Scientist: The target is a cysteine-rich CPCC domain-containing protein from Polyangium: MPWYAPKDPMPREQCPCCGYVSLPERGMSLICLVCFWEDDAFIGNELDGYSLCNKMTLRQARANFIEIGACDAEMLVHVLPVHERGRFRYEPLSPPEAEA

The starting binder is a nanobody: EVQLQASGGGFVQPGGSLRLSCAASGADFRYAVAGWFRQAPGKEREFVSAIGGEDDNTHYYADSVKGRFTISRDNSKNTVYLQMNSLRAEDTATYYCAWAIPRGYPPRGLYWGQGTQVTVSS

In silico complex, binder last:
């Protein structure tokens, strides 16, 4: 029986670190291809929650992405170059404490 | 292959206590993050608590359980525990354990145990 590879995971969900719609689903410890954030199942979108998987808060990771283009300096060699990021939709990140 | 075995659920009166256990096997879990989630009928699954691996002693709790629940782990047994005290009717749910093996350690990923029922009722 021929087996065909699943399609690339269809990006459906926004990465909480970088804002790109780069994750197939949230809360599965999947790694964002853009900024290399591991989508920690245990903190959700809590900005000041400490991500045990990333060993930093989401707030720190967002600041890192703005400054250097990666969630963490050690991940710079893994992130998607700026000129390739247009393959993913970008959505503005929700304000952290406002909850609106 | 990775296997997670959760246990310790049951029926308890309000104010009572239960201890949940979740043993992991089939991989190196020393640096894995472990935690607990719960889901009541008609509600979305919610985070309860998480604990870091051997290189990180950090613990987190949902606000609704702080002061009543304590997460701990025994790395010699690859087991995470949730001590649930002062139980309330609102704690009634199916409780799920999860282990996340970090990048750099095969097989990296998030692994779920089967649910264990906790029912708090008079």
């Amino acid at each position: 029986m021929p087996w065909y590879a699943p399609k690339d995971p269809m990006p459906r969900e926004q990465c909480p670190c970088c804002g790109y719609v780069s994750l197939p689903e949230r809360g599965m410890s999947l790694i964002c291809l853009v900024c290399f954030w591991e989508d920690d199942a245990f903190i959700g979108n809590e900005l000041d929650g400490y991500s045990l998987c990333n060993k930093m808060t989401l707030r720190q990771a967002r600041a890192n992405f703005i400054e250097i283009g990666a969630c963490d300096a050690e991940m710079l060699v893994h992130v998607l170059p700026v000129h390739e990021r247009g393959r993913f939709r970008y959505e503005p990140l929700s304000p952290p404490e406002a909850e609106a | 292959e990775v296997q997670l075995q959760a246990s310790g659920g049951g029926f308890v009166q309000p104010g009572g206590s239960l201890r949940l256990s979740c043993a992991a096997s089939g991989a190196d879990f020393r640096y894995a993050v472990a935690g607990w989630f719960r889901q009541a009928p008609g509600k979305e699954r919610e985070f309860v608590s998480a604990i870091g691996g051997e290189d990180d002693n950090t613990h987190y709790y949902a606000d609704s359980v702080k002061g009543r629940f304590t997460i701990s782990r025994d790395n010699s047994k690859n087991t995470v525990y949730l001590q649930m005290n002062s139980l309330r009717a609102e704690d009634t749910a199916t409780y799920y354990c999860a282990w996340a093996i970090p990048r750099g350690y095969p097989p990296r990923g998030l692994y779920w145990g089967q649910g264990t029922q906790v029912t708090v009722s008079s």

Where do they meet?

Colleague: Mostly on target loops. The binder's V33, F37, F47, A50 and A98 gather around the target's F42. Binder D55 forms a salt bridge with target K55, while R103 and R108, in the binder's CDR3 loop, pair with target E38. Numbering is sequential along each chain, not an antibody scheme. The structures are computed, so every effect on binding is a prediction, not a measurement.

Scientist: Taking that design as the incumbent, which way does A to D at position 98 shift affinity?

Colleague: Downward; affinity likely drops. A98 rests against the target's F42, and the variant cannot be placed reliably. Burying a carboxylate beside an aromatic ring is probably costly. Alanine stays.

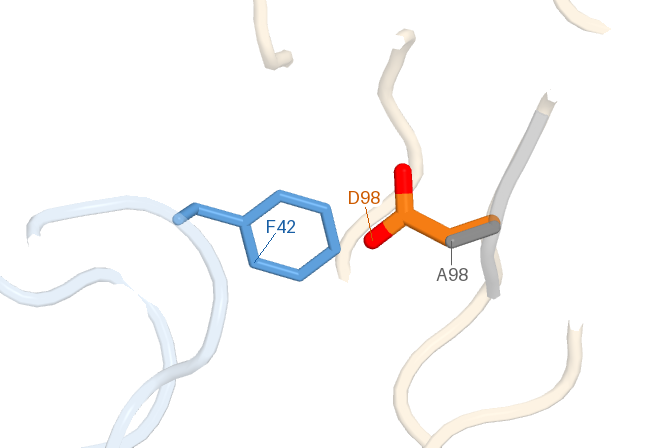
A to D at position 98, overlaid on the earlier pose, with the old side chain gray, the new one orange and target F42 blue. These views use one predicted model apiece and draw its polar contacts as dashes; only those that persist from model to model count as bonds in the text.

Scientist: Suppose we have D to Q at position 55, A to Y at 98 and R to F at 108. Is the binder poorer?

Colleague: Yes, it is predicted to be poorer, with no dependable binding geometry, so the incumbent stands. The mutations remove the charges that pair with target K55 and E38, and tyrosine may crowd target F42. Any of these could be responsible.

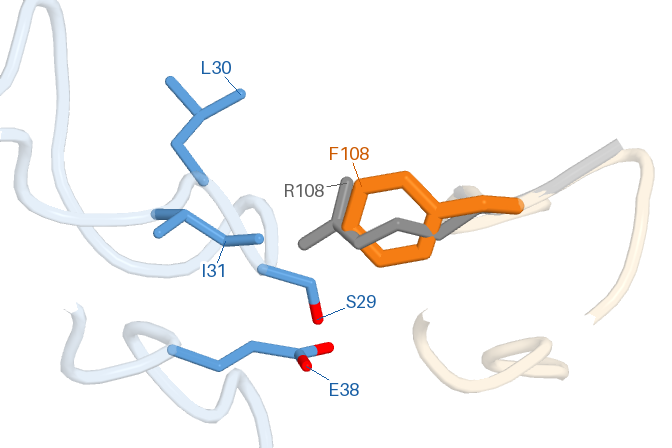
R to F at position 108, overlaid on the earlier pose, near target S29, I31 and E38.

Scientist: What affinity change is expected from V to M at position 33, D to Y at 55 and D to I at 56?

Colleague: A predicted decrease, so none is kept. V33 nestles among target F42, L52 and C53, D55 pairs with target K55, and D56 grazes that same loop. The variant's placement is uncertain, leaving crowding and the lost salt bridge as possible causes.

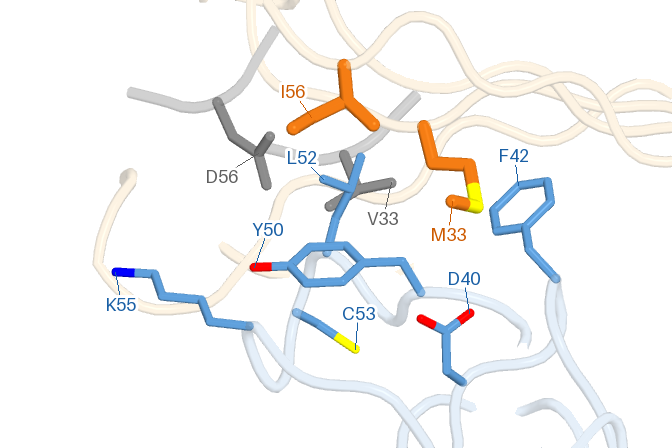
V to M at position 33 and D to I at 56, near target F42, Y50, L52 and K55.

Scientist: Is it correct that A to R at position 100 outperforms the incumbent?

Colleague: No, it is predicted to underperform and is dropped. A100 lightly contacts target S29, F42 and C53, and no convincing arrangement emerges with arginine. Its length or positive charge may suit that space poorly.

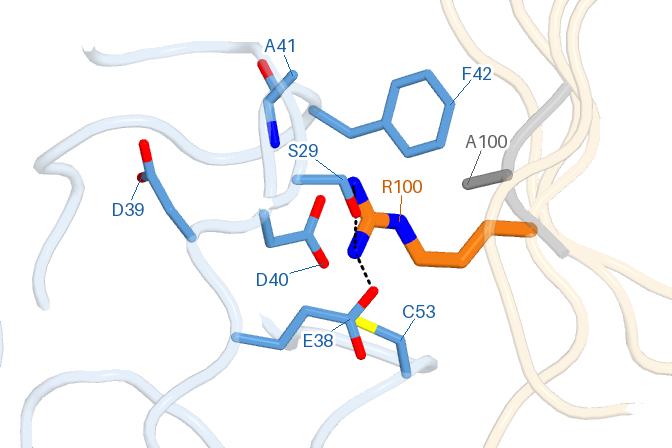
A to R at position 100, near target S29, E38, F42 and C53.

Scientist: For G to N at position 35, which way does binding move, if at all?

Colleague: Upward; predicted binding improves greatly, and N35 joins the incumbent. This CDR1 residue only brushes target F42 as glycine, and A41 and F42 as asparagine, but the whole binder shifts. Its R45 now meets target M28, F47 meets target A41, and D56 hydrogen-bonds to target Y50. Binder F37 and A98 leave F42, and R103 loses its salt bridge to target E38. The benefit seems to come indirectly, from this repositioning.

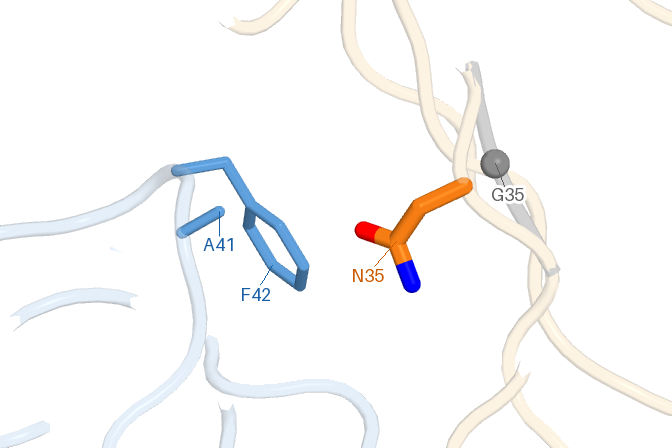
G to N at position 35, with the old binder overlaid on the new pose, near target A41 and F42.

Scientist: Which way does I to Y at position 101 shift affinity?

Colleague: Neither way; predicted affinity is about unchanged, so I101 stays. Both side chains skim target E38, and tyrosine also skims C53. Elsewhere, new hydrogen bonds to target Y4 and C53 may be offset by lost contacts with its I31, F36 and H78.

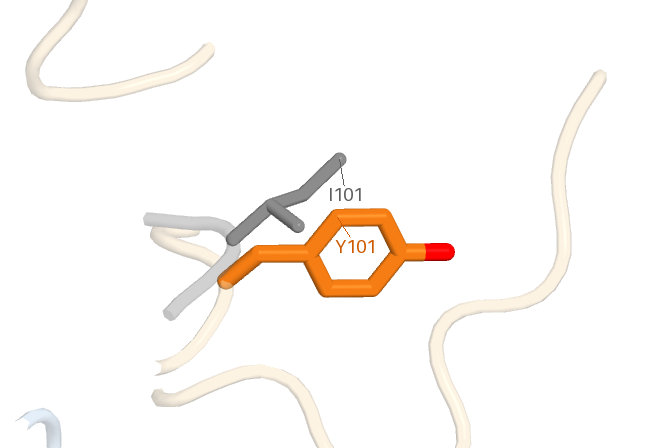
I to Y at position 101, with no target residue close enough to draw.

Scientist: Would G to R at position 52, T to S at 58 and R to L at 103 make a poorer binder?

Colleague: Yes, a far poorer one in the prediction, without a trustworthy pose, so we keep none. G52 and T58 lie by target L52. In the incumbent, R103 forms salt bridges with target D72 and E74 and hydrogen-bonds to the backbone of N54. Leucine's side chain can do neither, although this step doesn't isolate that loss.

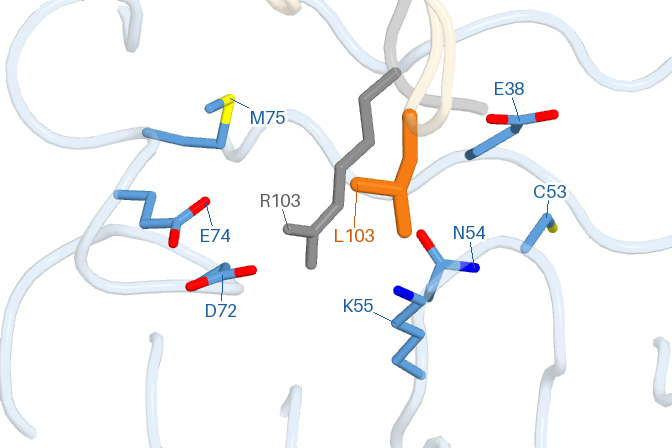
R to L at position 103, near target N54, D72, E74 and M75.

Scientist: What change is expected from Y to D at position 111?

Colleague: None to speak of in predicted affinity, and Y111 stays. Tyrosine only grazes target P2 and W3, while aspartate makes no lasting contact. There is apparently little to lose.

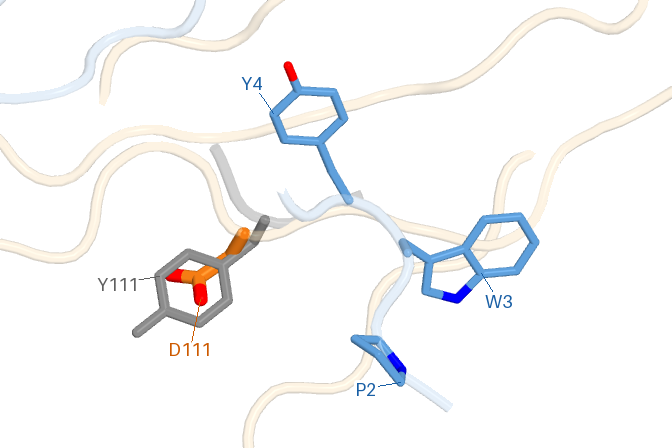
Y to D at position 111, near target P2, W3 and Y4.

Scientist: Does combining V to T at position 33, I to L at 101 and R to I at 103 beat the incumbent?

Colleague: No, it is predicted to fall far short and is set aside. Its contacts are uncertain. I101 contributes little contact, but threonine brings a hydroxyl to where valine meets target F42 and L52, and isoleucine cannot replace R103's salt bridges. Either could hurt.

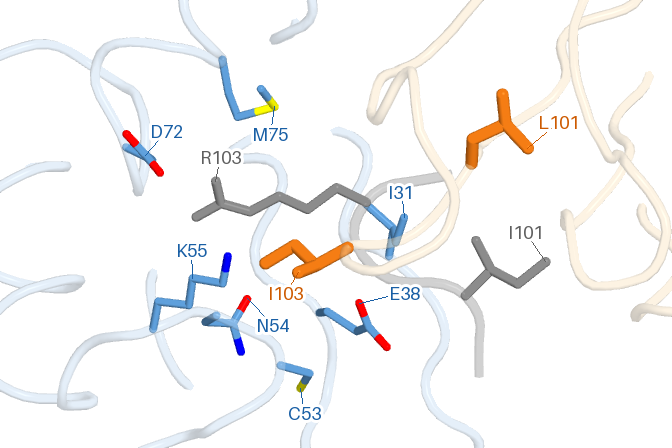
R to I at position 103 and I to L at 101, near target E38, D72 and M75.

Scientist: Where does binding go with A to L at position 100, P to R at 102 and Y to D at 111?

Colleague: Sharply downward in the prediction, with no reliable placement, and the incumbent holds. The mutation at 111 is neutral alone, which casts suspicion on the others. A100 and P102 both adjoin target C53, where larger residues might crowd, and losing proline may loosen CDR3.

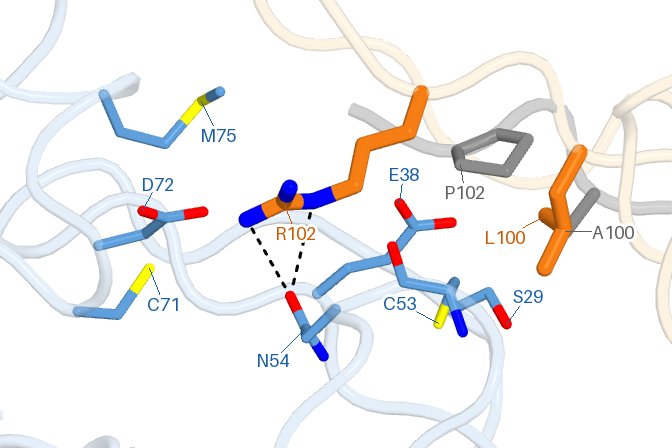
P to R at position 102 and A to L at 100, near target S29, E38 and C53.

Scientist: Which way does L to K at position 110 shift affinity?

Colleague: Downward; affinity likely drops, so leucine stays. L110 lies against target M28 and S29 and shares a backbone hydrogen bond with Y4. Lysine retains only the S29 contact, and binder V33 and R103 lose their links to target F42 and E74, respectively. A hydrophobic side chain probably suits the methionine better and helps hold the backbone in place.

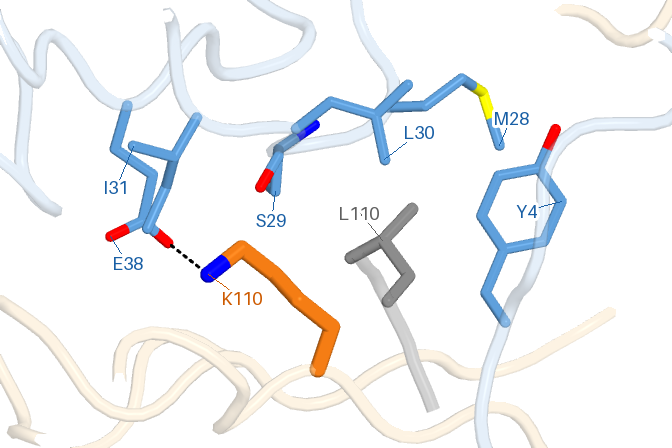
L to K at position 110, near target Y4, M28 and S29.

Scientist: Suppose Y to G at position 105 is present. Is the binder poorer?

Colleague: No, it is predicted to be about as good, though the incumbent keeps Y105. The ring's packing against target F36 and H78 goes, as does binder P107's against I31 and F36. However, binder P106 settles against target L33 and F36, which may compensate.

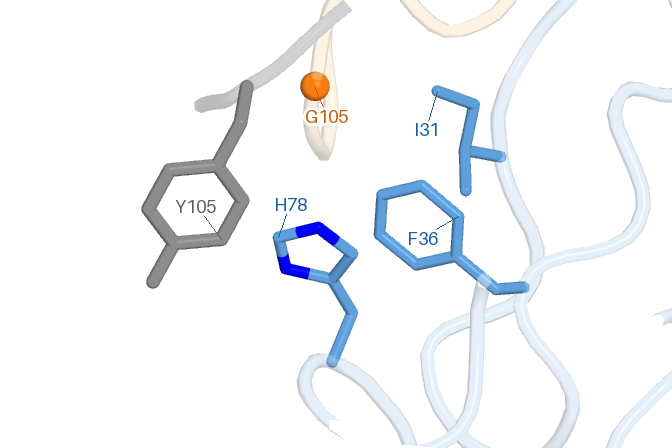
Y to G at position 105, near target I31, F36 and H78.

Scientist: What should we expect from T to S at position 58, R to G at 103 and L to D at 110?

Colleague: A large decrease in predicted affinity, so none carries forward. The variant has no credible pose. It gives up R103's pairing with target D72 and E74, puts a charge where leucine meets target M28, and trims a side chain touching target L52. Their separate costs are unknown.

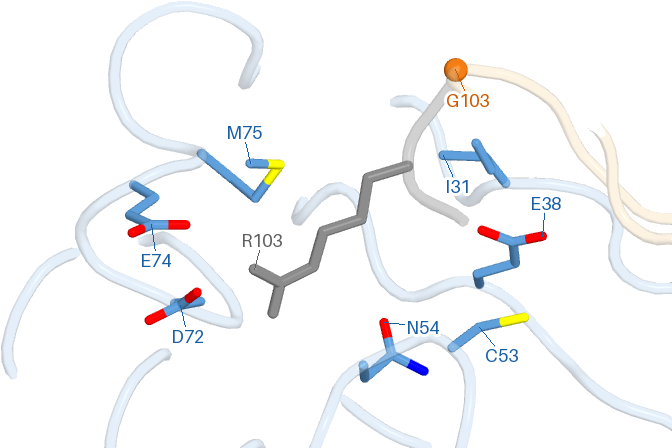
R to G at position 103, overlaid on the earlier pose, near target D72, E74 and M75.

Scientist: Is it correct that I to Y at position 101, R to K at 103 and Y to I at 111 together outperform the incumbent?

Colleague: Correct; the variant is predicted to bind better and becomes the incumbent. Y101 and P107 now lean on target W3, and I111 sits against P2 and W3, which tyrosine only grazed. K103 still touches target M75 but loses arginine's salt bridges and hydrogen bonds, so those are not indispensable. Hydrophobic packing at the target's N-terminus plausibly helps, but no single mutation earns the credit, and Y101 alone is neutral.

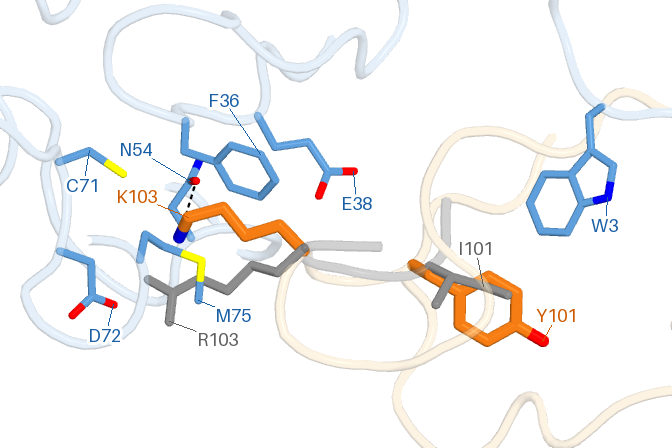
R to K at position 103 and I to Y at 101, near target W3, E38, D72 and M75.

Scientist: How does binding move with P to L at position 102, R to K at 108 and G to R at 109?

Colleague: Downward; modelled binding deteriorates greatly, and the incumbent stands. Position 102 still meets target C53, 108 remains peripheral, and R109 reaches target L30. Binder P107 leaves target W3 for I31 and F36. These contacts don't explain so large a drop, though replacing proline and glycine may disfavor the loop's shape.

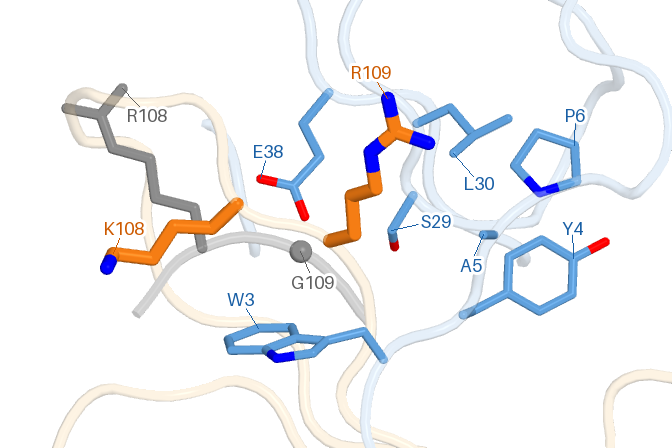
G to R at position 109 and R to K at 108, near target W3, S29 and L30.

Scientist: Which way does affinity shift with T to S at position 58, G to Y at 109 and L to D at 110?

Colleague: Downward; it likely drops a long way, so none is kept. Positions 58 and 109 make only light contact before and after. D110 loses leucine's backbone hydrogen bond and close fit against target Y4, M28 and S29, while other binder contacts with P2 and W3 fall away. This echoes lysine at 110, though losing G109 may also matter.

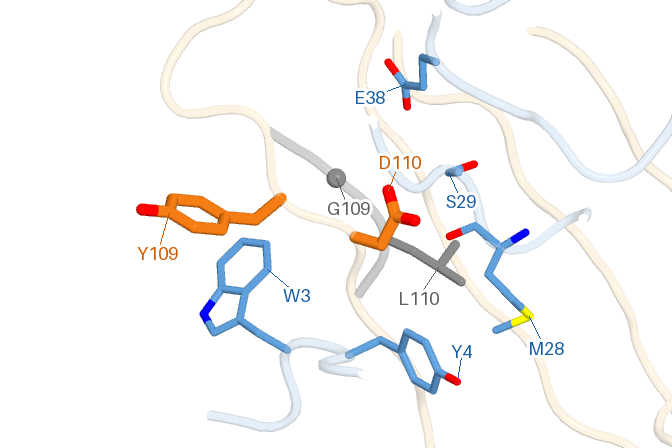
L to D at position 110 and G to Y at 109, near target W3, Y4, M28 and S29.

Scientist: What is the expected change for A to E at position 100, P to R at 107 and I to F at 111?

Colleague: An increase in predicted affinity, making this the incumbent. Where alanine hardly reaches, E100 hydrogen-bonds to target S29 and rests against C53, despite the like charge of target E38 nearby. R107 keeps contact with target W3, and F111 with P2 and W3, while Y101 loses it. Both arginine and phenylalanine can interact well with tryptophan's ring, so any of the mutations may contribute.

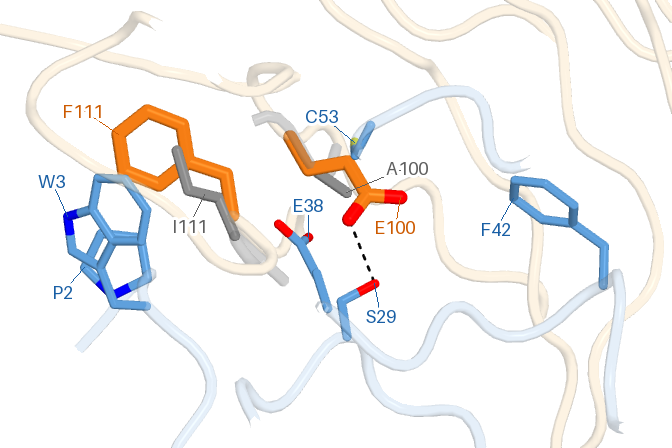
A to E at position 100 and I to F at 111, near target P2, W3, S29, E38 and C53.

Scientist: Does Y to L at position 101, with K to R at 103 and R to Y at 107, outperform the incumbent?

Colleague: No, it is predicted to underperform badly and is dropped. L101 gains contact with target W3, and Y107 retains it. R103 keeps the salt bridge that lysine now makes with target D72, but exchanges the C53 backbone hydrogen bond and contacts with N54 and K55 for contact with M75. Binder E100 also loses its bond to target S29. CDR3 may be seated less well, though the responsible mutation is unclear.

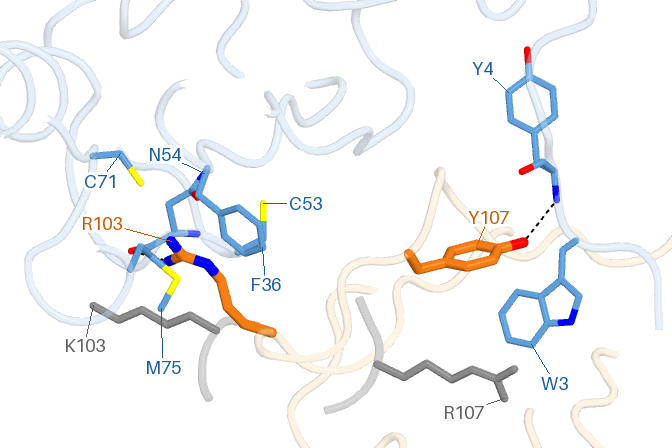
K to R at position 103 and R to Y at 107, near target W3, C53, N54 and M75.

Scientist: Which design comes out best overall?

Colleague: The one carrying N35, E100, Y101, K103, R107 and F111. Its interface is confidently modelled, and it is predicted to bind far better than the start: EVQLQASGGGFVQPGGSLRLSCAASGADFRYAVANWFRQAPGKEREFVSAIGGEDDNTHYYADSVKGRFTISRDNSKNTVYLQMNSLRAEDTATYYCAWEYPKGYPRRGLFWGQGTQVTVSS

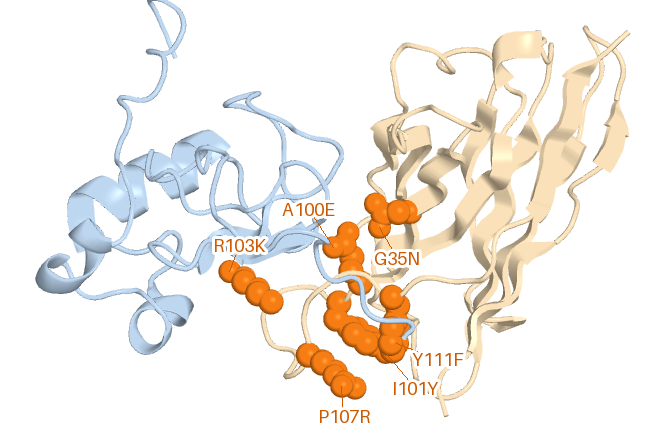
The final complex, with the target pale blue, the binder pale orange and side chains that differ from the start as orange spheres.

Scientist: What does this target want from a binder?

Colleague: The predictions favor a hydrophobic face, made of binder V33, F37, F47, A50 and Y60, over target A41, F42 and L52. Around it, binder R45, D55 and D56 provide polar partners for target E25, K55 and Y50. Asparagine at 35 is the only mutation that helps in isolation, apparently by reseating the binder.

In CDR3, they favor leucine at 110 against target M28, with its backbone bonded to Y4. As parts of combinations, they also favor a hydrogen-bond acceptor at 100 for target S29, lysine at 103 near D72, and arginine at 107 with a hydrophobic residue at 111 against W3.

They disfavor aspartate at 98, arginine at 100 and a charge at 110. Every variant that removes the positive charge at 103, or replaces V33, P102 or G109, also fares worse, though always alongside other mutations, so those warnings are less certain.